Substitutions in a minibinder directed at a cupin domain-containing protein

The surface covered by the binder lay on a cupin domain-containing protein from Flavobacteriaceae, where an exposed strand edge ran beside a patch of methionine, leucine and phenylalanine side chains. All structures and outcomes here were model predictions, and experiments might show otherwise.

Target sequence: MKQLLRFALCTALVLAVFGCKESAPATPADQSTPEAPETPKVASLEIDPLTDPLVVGKDYIQMFSDTLGVQMYLMTMKPGDSVGLHVHPDHTVYVLEGGKLMLYLDGTETMEMELPTGAGFVSGPLTDAATNIGDTEIQLIISEIYRPRE

Starting binder, 73 residues: MQTVEVEAAGEKNEIEIPELAFLKLGDVLVMPVEIKGKKYTVIVEGQEDPETGEFYWFLVVQNDDDTYTKRLN

Modelled complex:
């Protein structure tokens, strides 16, 4: 557990610029994972900003935390608000204040969905867009889980 | 919302749950419900029958005293 040496420090030792000119960092220091950000290796792409929920939904989101490979936030949608197409990893949704959404799933299906206050969902990856078609404000706590399942 | 018949305390009851088409294999819905003044937890999971491969939603309605289960599809 190497601390990132909180990284904060690293910068210092250096004393360091030199320290190696490149020393370590240069390389795939984390080589073992040639670039594997949090998402596993396999992900040939990282989070695509064109479909990142935090980017696409930015006007509706209040970020709570981004840690342990999980991004947790509050989404607030007033009547008529709409979030464009975005891609979730494994994710959870807890309904703080319910309402009615029109969901557009996978680019092919649309459905009206009533979300009861107090419901929680745990789901695998999903591509969707949504519009609040009800008369009330909807509030959801959502976690995007980018940490690999194994 | 859809209405589903369940059994609680030995009696038939109806509860309302969301439409489930959104809930795919391995996905889970959890929500509170009240049946005749008592609190229950509803849990629904998308499952696959290990023998036939057919998909269904597995519904559980439970509290400390009762547990009821049912397959929906």
């Amino acid at each position: 557990m190497k601390q990132l040496l909180r990284f904060a420090l690293c910068t210092a030792l250096v004393l360091a610029v030199f320290g190696c000119k490149e020393s370590a960092p240069a390389t795939p220091a984390d080589q073992s994972t040639p670039e594997a950000p949090e998402t596993p290796k396999v992900a040939s792409l990282e989070i695509d900003p064109l479909t990142d929920p935090l980017v696409v939904g930015k006007d509706y989101i209040q970020m709570f935390s981004d840690t342990l490979g999980v991004q947790m936030y509050l989404m607030t949608m007033k009547p008529g608000d709409s979030v464009g197409l975005h891609v979730h990893p494994d994710h959870t949704v807890y309904v703080l204040e319910g309402g009615k959404l029109m969901l557009y799933l996978d680019g092919t299906e649309t459905m009206e969905m009533e979300l009861p206050t107090g419901a929680g969902f745990v789901s695998g990856p999903l591509t969707d867009a949504a519009t609040n078609i009800g008369d009330t404000e909807i509030q959801l706590i959502i976690s995007e889980i980018y940490r690999p399942r194994e | 919302m859809q209405t589903v018949e369940v059994e609680a305390a030995g009696e038939k009851n109806e509860i309302e749950i969301p439409e489930l088409a959104f809930l795919k294999l391995g996905d889970v819905l959890v929500m509170p419900v009240e049946i005749k003044g008592k609190k229950y937890t509803v849990i629904v999971e998308g499952q696959e029958d290990p023998e036939t491969g057919e998909f269904y939603w597995f519904l559980v309605v439970q509290n400390d005293d009762d547990t009821y289960t049912k397959r929906l599809n």

The binder's third strand paired with this edge, its V28 and V30 forming backbone hydrogen bonds with target V122 and G120, while its first helix covered the hydrophobic patch. Each round modified the best design so far, termed the parent. Below, residues numbered up to 73 belong to the binder, and those above 100 to the target.

Round 1. A21G altered a helix residue resting on M111, and L29M a strand residue resting on F121. Under these substitutions, predicted affinity held about steady, and the parent was kept. The pose shifted, with G21 only grazing M111 and M29 still against F121. Methionine probably served as a comparable hydrophobic replacement for leucine.

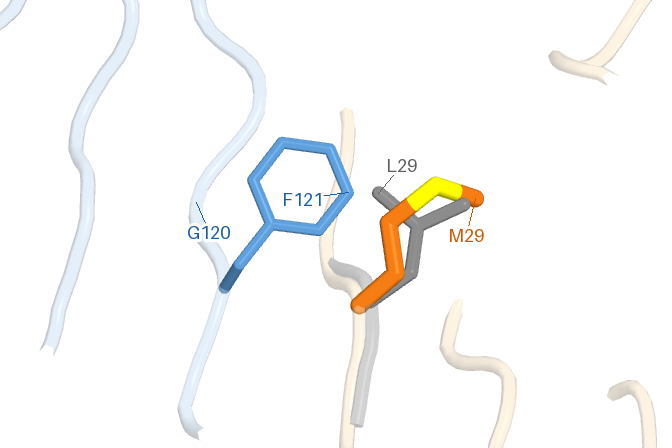
L29M near target G120 and F121, with the old binder laid onto the new pose, the old side chain gray, the new one orange and the target residues blue. The close-ups each come from a single predicted structure, whose polar contacts are dashed; the description keeps to bonds found in a majority of the models.

Round 2. F22E replaced the helix ring covering L105, M113 and F121. On the strand, D27L, V30N and M31Y changed residues that respectively touched S123 and bonded to the G124 backbone, paired with G120, and lay against P116 and A119. This variant's modelled binding was far weaker than the parent's. No reliable pose emerged. A charge in the hydrophobic patch was a plausible cause, though not an isolated one.

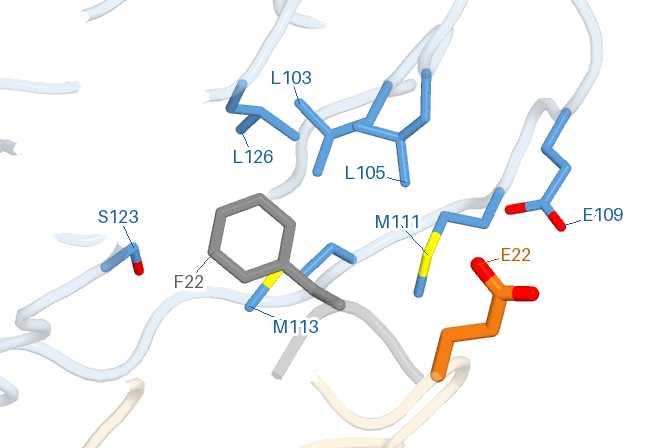
F22E, overlaid on the parent's pose, among target residues including L105, M111 and M113.

Round 3. L23F enlarged a helix residue that brushed F121, and D27N neutralized the aspartate beside S123 and G124. Carrying both, the binder was predicted to bind far worse than the parent. It could not be placed with confidence, perhaps because asparagine accepts hydrogen bonds less strongly or because the ring crowded the helix.

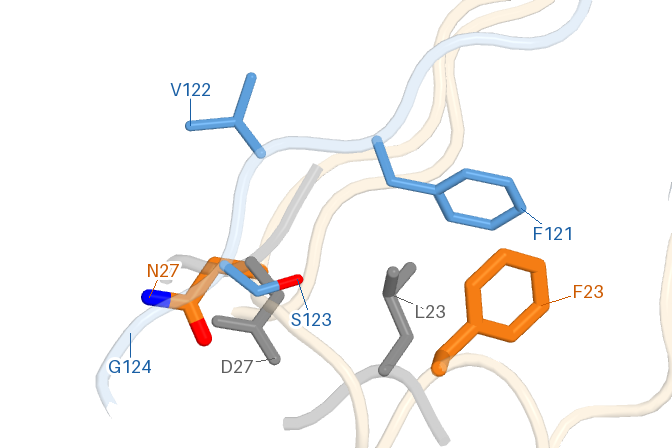
D27N and L23F, overlaid on the parent's pose, beside target F121 through G124.

Round 4. E19R changed a loop contact with M111, and F22L the ring over the hydrophobic patch, while L23K and L29V changed residues that respectively skimmed and pressed on F121. The computed effect on binding was strongly unfavorable. The pose was uncertain, but lost hydrophobic bulk and added positive charge could each have contributed.

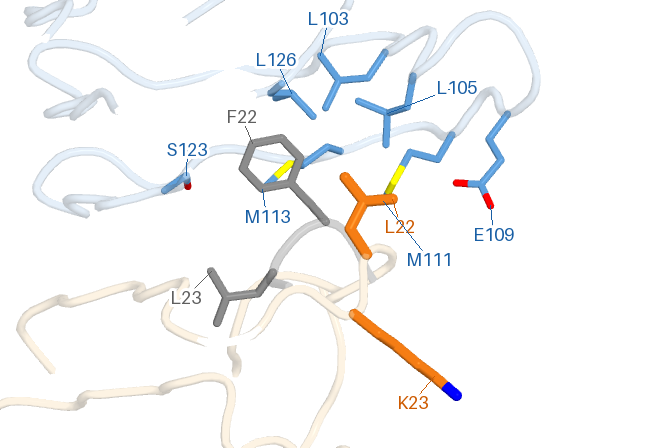
F22L and L23K, overlaid on the parent's pose, near target L105, M111, M113 and S123.

Round 5. L29F replaced the leucine against F121, and F58N a fifth-strand residue with no stable target contact. In the model, the pair appeared to leave the binder better at binding, and this design became the parent. F29 reached A119 as well as F121, although M1 lost its contact with P116. Since N58 also lacked a stable contact, broader packing by the ring was the likelier explanation.

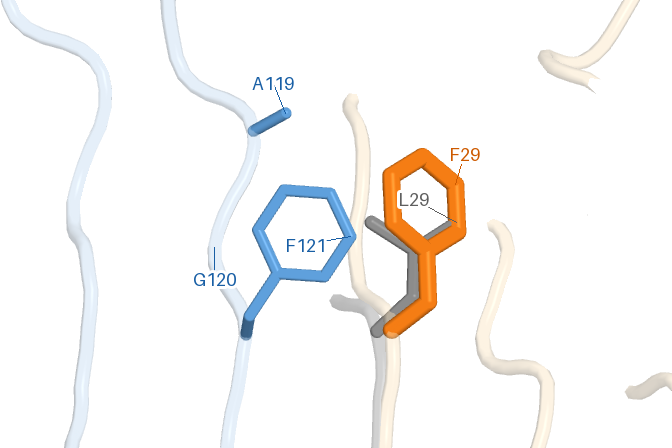
L29F beside target A119, G120 and F121.

Round 6. P18W altered a loop residue against M113 and P116, and K24Y a helix residue just reaching D106 and P125. V28D changed the strand partner of V122, and M31F the contact with P116 and A119. With these substitutions, the binder was expected to hold the target far more loosely. No dependable pose resulted. Aspartate, charged and poorly suited to strands, may have disrupted the pairing.

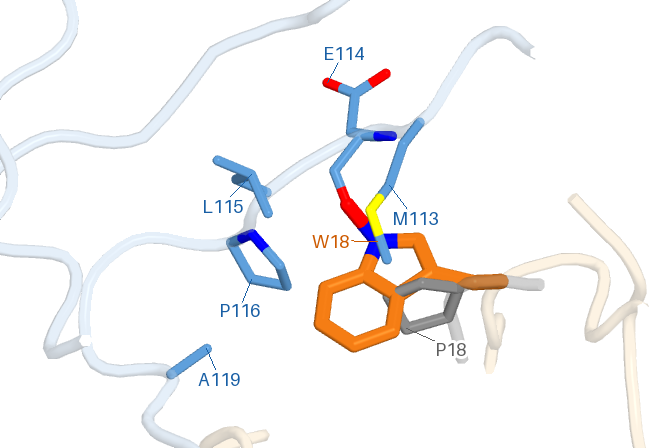
P18W near target M113 through P116 and A119.

Round 7. G26F added a ring to a third-strand position that scarcely met V122, while V44I changed a fourth-strand residue without stable target contact. Under this pair, predicted affinity fell. F26 met F121, S123 and L126, L20 gained M113 and F121, and L25 gained L105. However, F22 lost M113 and F121 and D27 lost S123, suggesting that the new ring displaced existing packing.

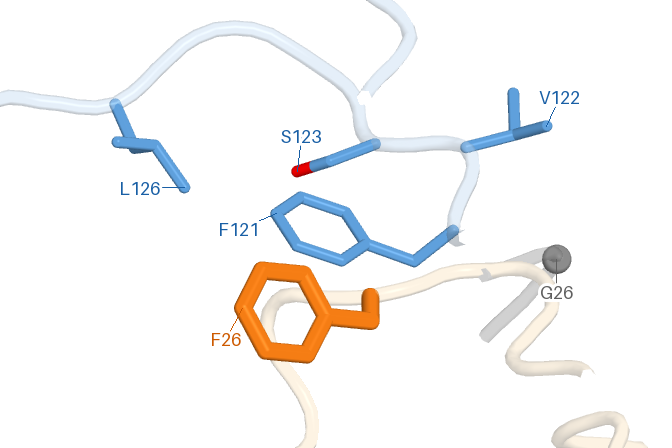
G26F near target F121, S123 and L126, with the old binder laid onto the new pose.

Round 8. F29K replaced the ring on A119 and F121, and P32N the strand proline against G118. The variant's computed binding was much weaker than the parent's. Its placement was unresolved. Leucine, methionine and phenylalanine had all been accommodated at position 29, so a charge on this nonpolar surface was a reasonable suspect.

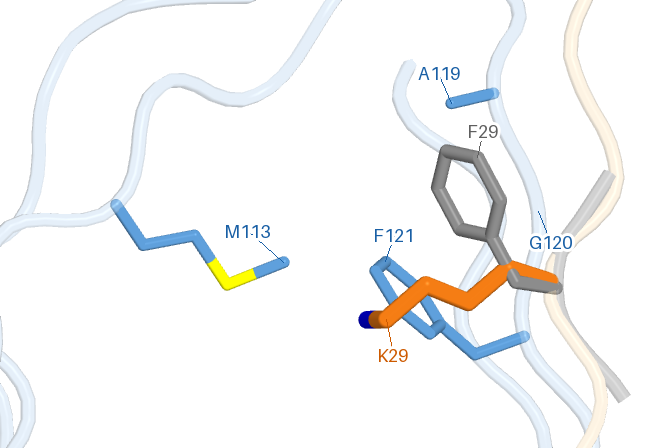
F29K, overlaid on the parent's pose, near target M113, A119 and F121.

Round 9. M1Y and P18K changed loop residues touching E114 and the M113 and P116 side chains, respectively, while D27S and V30H changed the hydrogen-bonding partners of G124 and G120. Carrying these, the binder bound far worse in the model. Without a trustworthy pose the cause remained unclear, although histidine favors strands less than valine does.

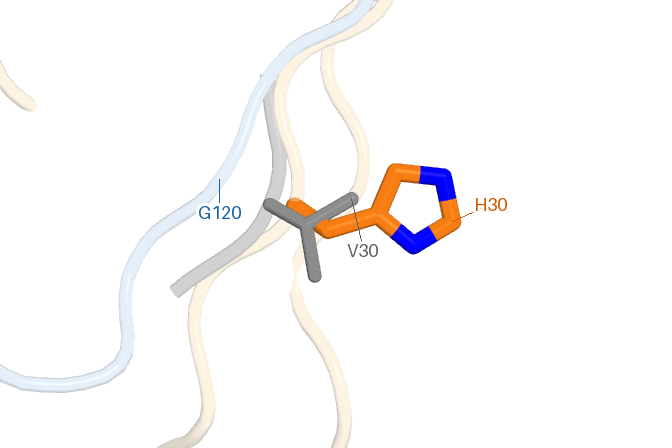
V30H beside target G120.

Round 10. G26E replaced the glycine that grazed V122, and P32Y the proline on G118. The predicted effect on binding was highly unfavorable. No pose could be assigned reliably. Charge near the hydrophobic patch, or the loss of proline's compact and rigid ring, might have been responsible.

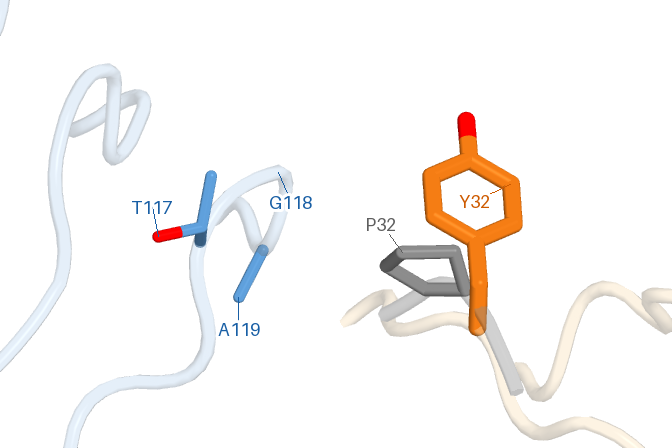
P32Y, overlaid on the parent's pose, beside target T117, G118 and A119.

Round 11. L20F enlarged a helix residue in marginal contact with F121, and D27P replaced the aspartate at S123 and G124. In the model, these left the binder much worse at binding. The complex was poorly defined. Proline restricts the backbone and lacks an amide hydrogen, so it may have distorted the pairing strand.

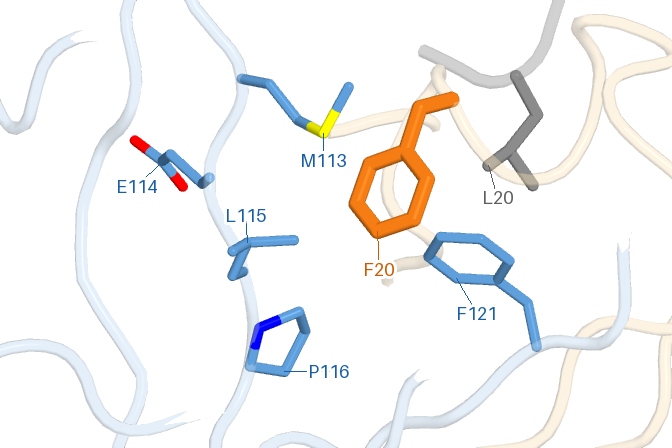
L20F near target M113 through P116 and F121.

Round 12. D27K reversed the charge beside S123 and G124, and V30Q replaced the valine paired with G120. This binder was predicted to attach far more loosely than the parent. It had no convincing pose. A lysine side chain cannot accept a hydrogen bond as aspartate does, which offered one possible reason.

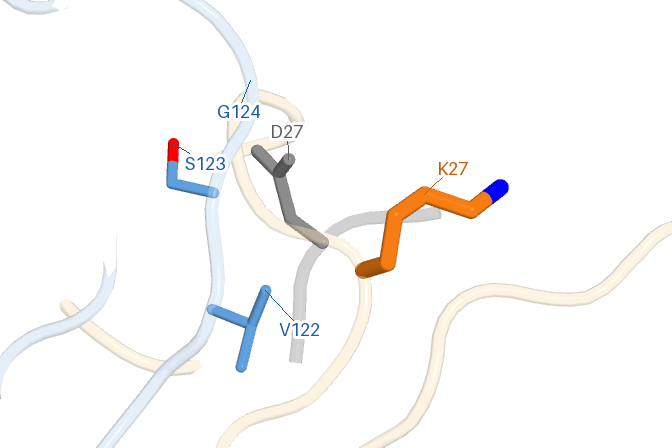
D27K beside target V122, S123 and G124.

Round 13. E19K and G26F changed residues that lightly touched M111 and V122, respectively. F22V removed the ring on L105, M111, M113 and F121, and V61I altered a fifth-strand residue without stable target contact. Under these substitutions, predicted affinity rose, and all were carried forward. V22 lay on M111 and M113 and F26 on M113 and F121, while K19 and I61 made no lasting contact. Backbone hydrogen bonds formed from L25 to S123 and from D27 to V122, although P18 left P116 and D27 left S123. Comparison with round 7 suggested, without proving, that a smaller residue 22 made room for F26.

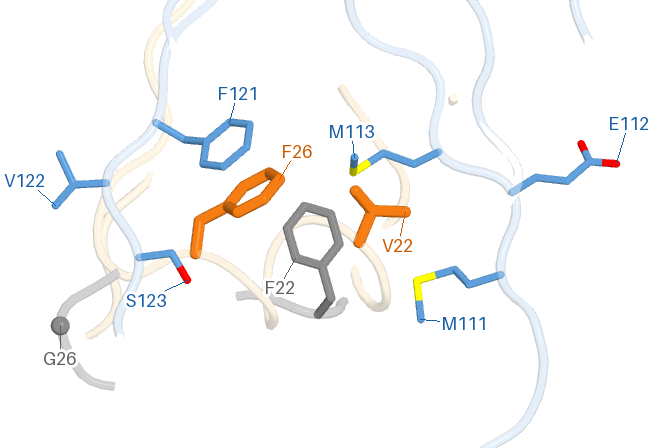
F22V and G26F near target M111, M113 and F121, with the old binder laid onto the new pose.

Round 14. A21M lengthened a helix residue that skimmed M111, and D27L replaced the aspartate bonded to the V122 and G124 backbones. The variant's modelled binding was far weaker than the new parent's. M21 settled against M111, and L27 kept the bond to V122 but not that to G124. Losing the aspartate was the likelier cause, given the earlier rounds involving it.

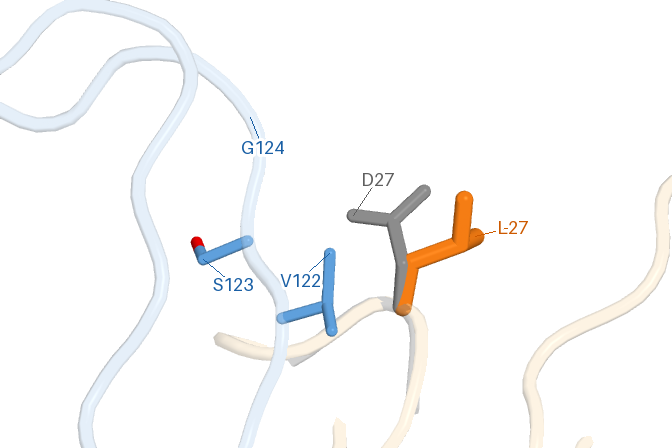
D27L beside target V122, S123 and G124.

Round 15. M1Q changed the contact with E114, and L25E the helix residue lying on M111 and bonded to S123. D27R and V28F changed the strand partners of V122, the former also bonded to G124. Carrying these, the binder was expected to bind far worse. Its position could not be established, possibly owing to a charge against M111 or bulk along the strand.

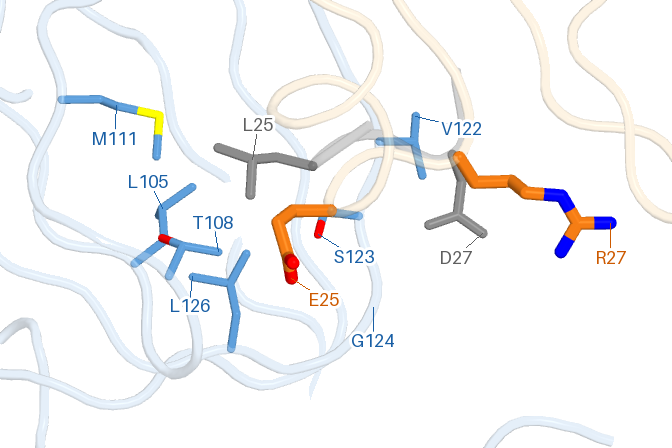
L25E and D27R near target L105, M111 and V122 through G124.

Round 16. F26S removed the ring on M113 and F121, and F29Y added a hydroxyl to the ring on A119 and F121. The computed effect on binding was unfavorable. Y29 retained both contacts and L25 gained L105, but S26 rested on S123 instead of the patch. Lost hydrophobic cover at position 26 was the probable cost.

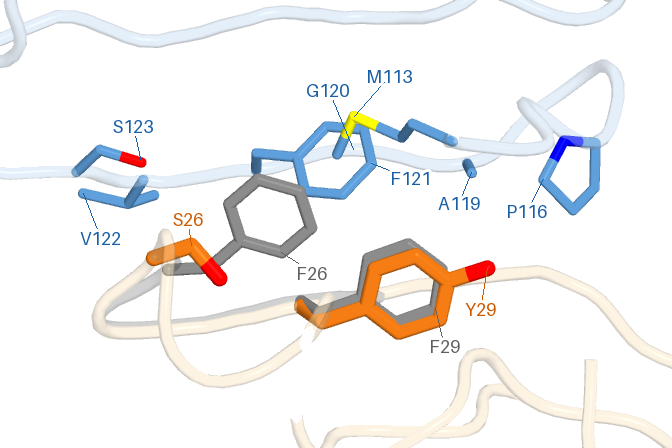
F29Y and F26S near target M113, A119, F121 and S123.

Round 17. I43V and G46R altered fourth-strand residues, neither in stable contact with the target. In the model, they appeared to leave the binder better at binding, and both were kept. Neither new residue engaged the target steadily, so contacts did not explain the gain. An effect on the binder's own fold was possible.

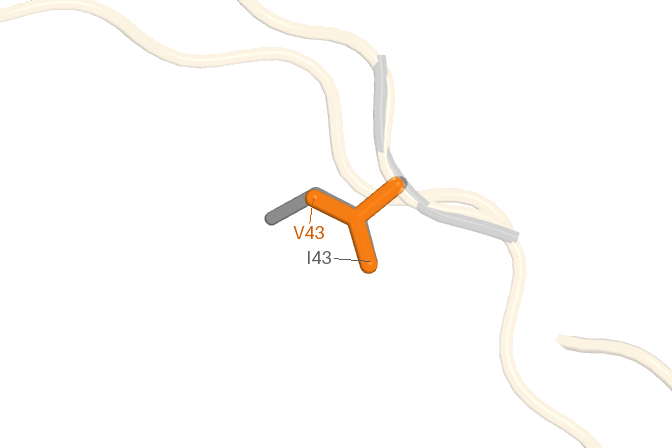
I43V, with no target residue close enough to be drawn.

The best design came from round 17 and carried E19K, F22V, G26F, L29F, I43V, G46R, F58N and V61I. It was predicted to bind far better than the starting design, with a confidently modelled interface.

Final sequence: MQTVEVEAAGEKNEIEIPKLAVLKLFDVFVMPVEIKGKKYTVVVERQEDPETGEFYWNLVIQNDDDTYTKRLN

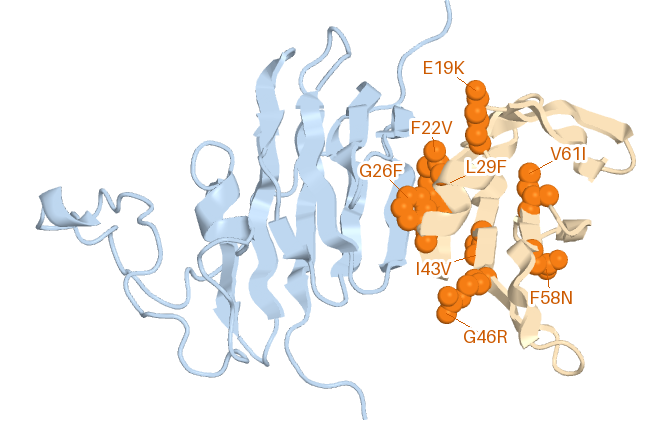
The final complex, with the target pale blue, the binder pale orange and side chains differing from the start as orange spheres.

The predictions favored a binder that paired with the target's strand edge and covered the adjacent patch. In the best design, D27 and V28 paired with V122, V30 paired with G120, and L25 bonded to S123. Nonpolar side chains supplied the packing: a compact V22 beside an aromatic F26 over M111, M113 and F121, with L25 on M111, F29 on A119, M31 on P116 and A119, and P32 on G118. Aspartate appeared preferred at position 27, since every variant replacing it fared far worse, although its bond to G124 was absent from the final interface.

The predictions disfavored designs with rings at both 22 and 26, charges at 22, 25, 26, 28 or 29, polar replacements for V30, or loss of P32. Because substitutions always came in groups, these preferences remained inferences about individual positions.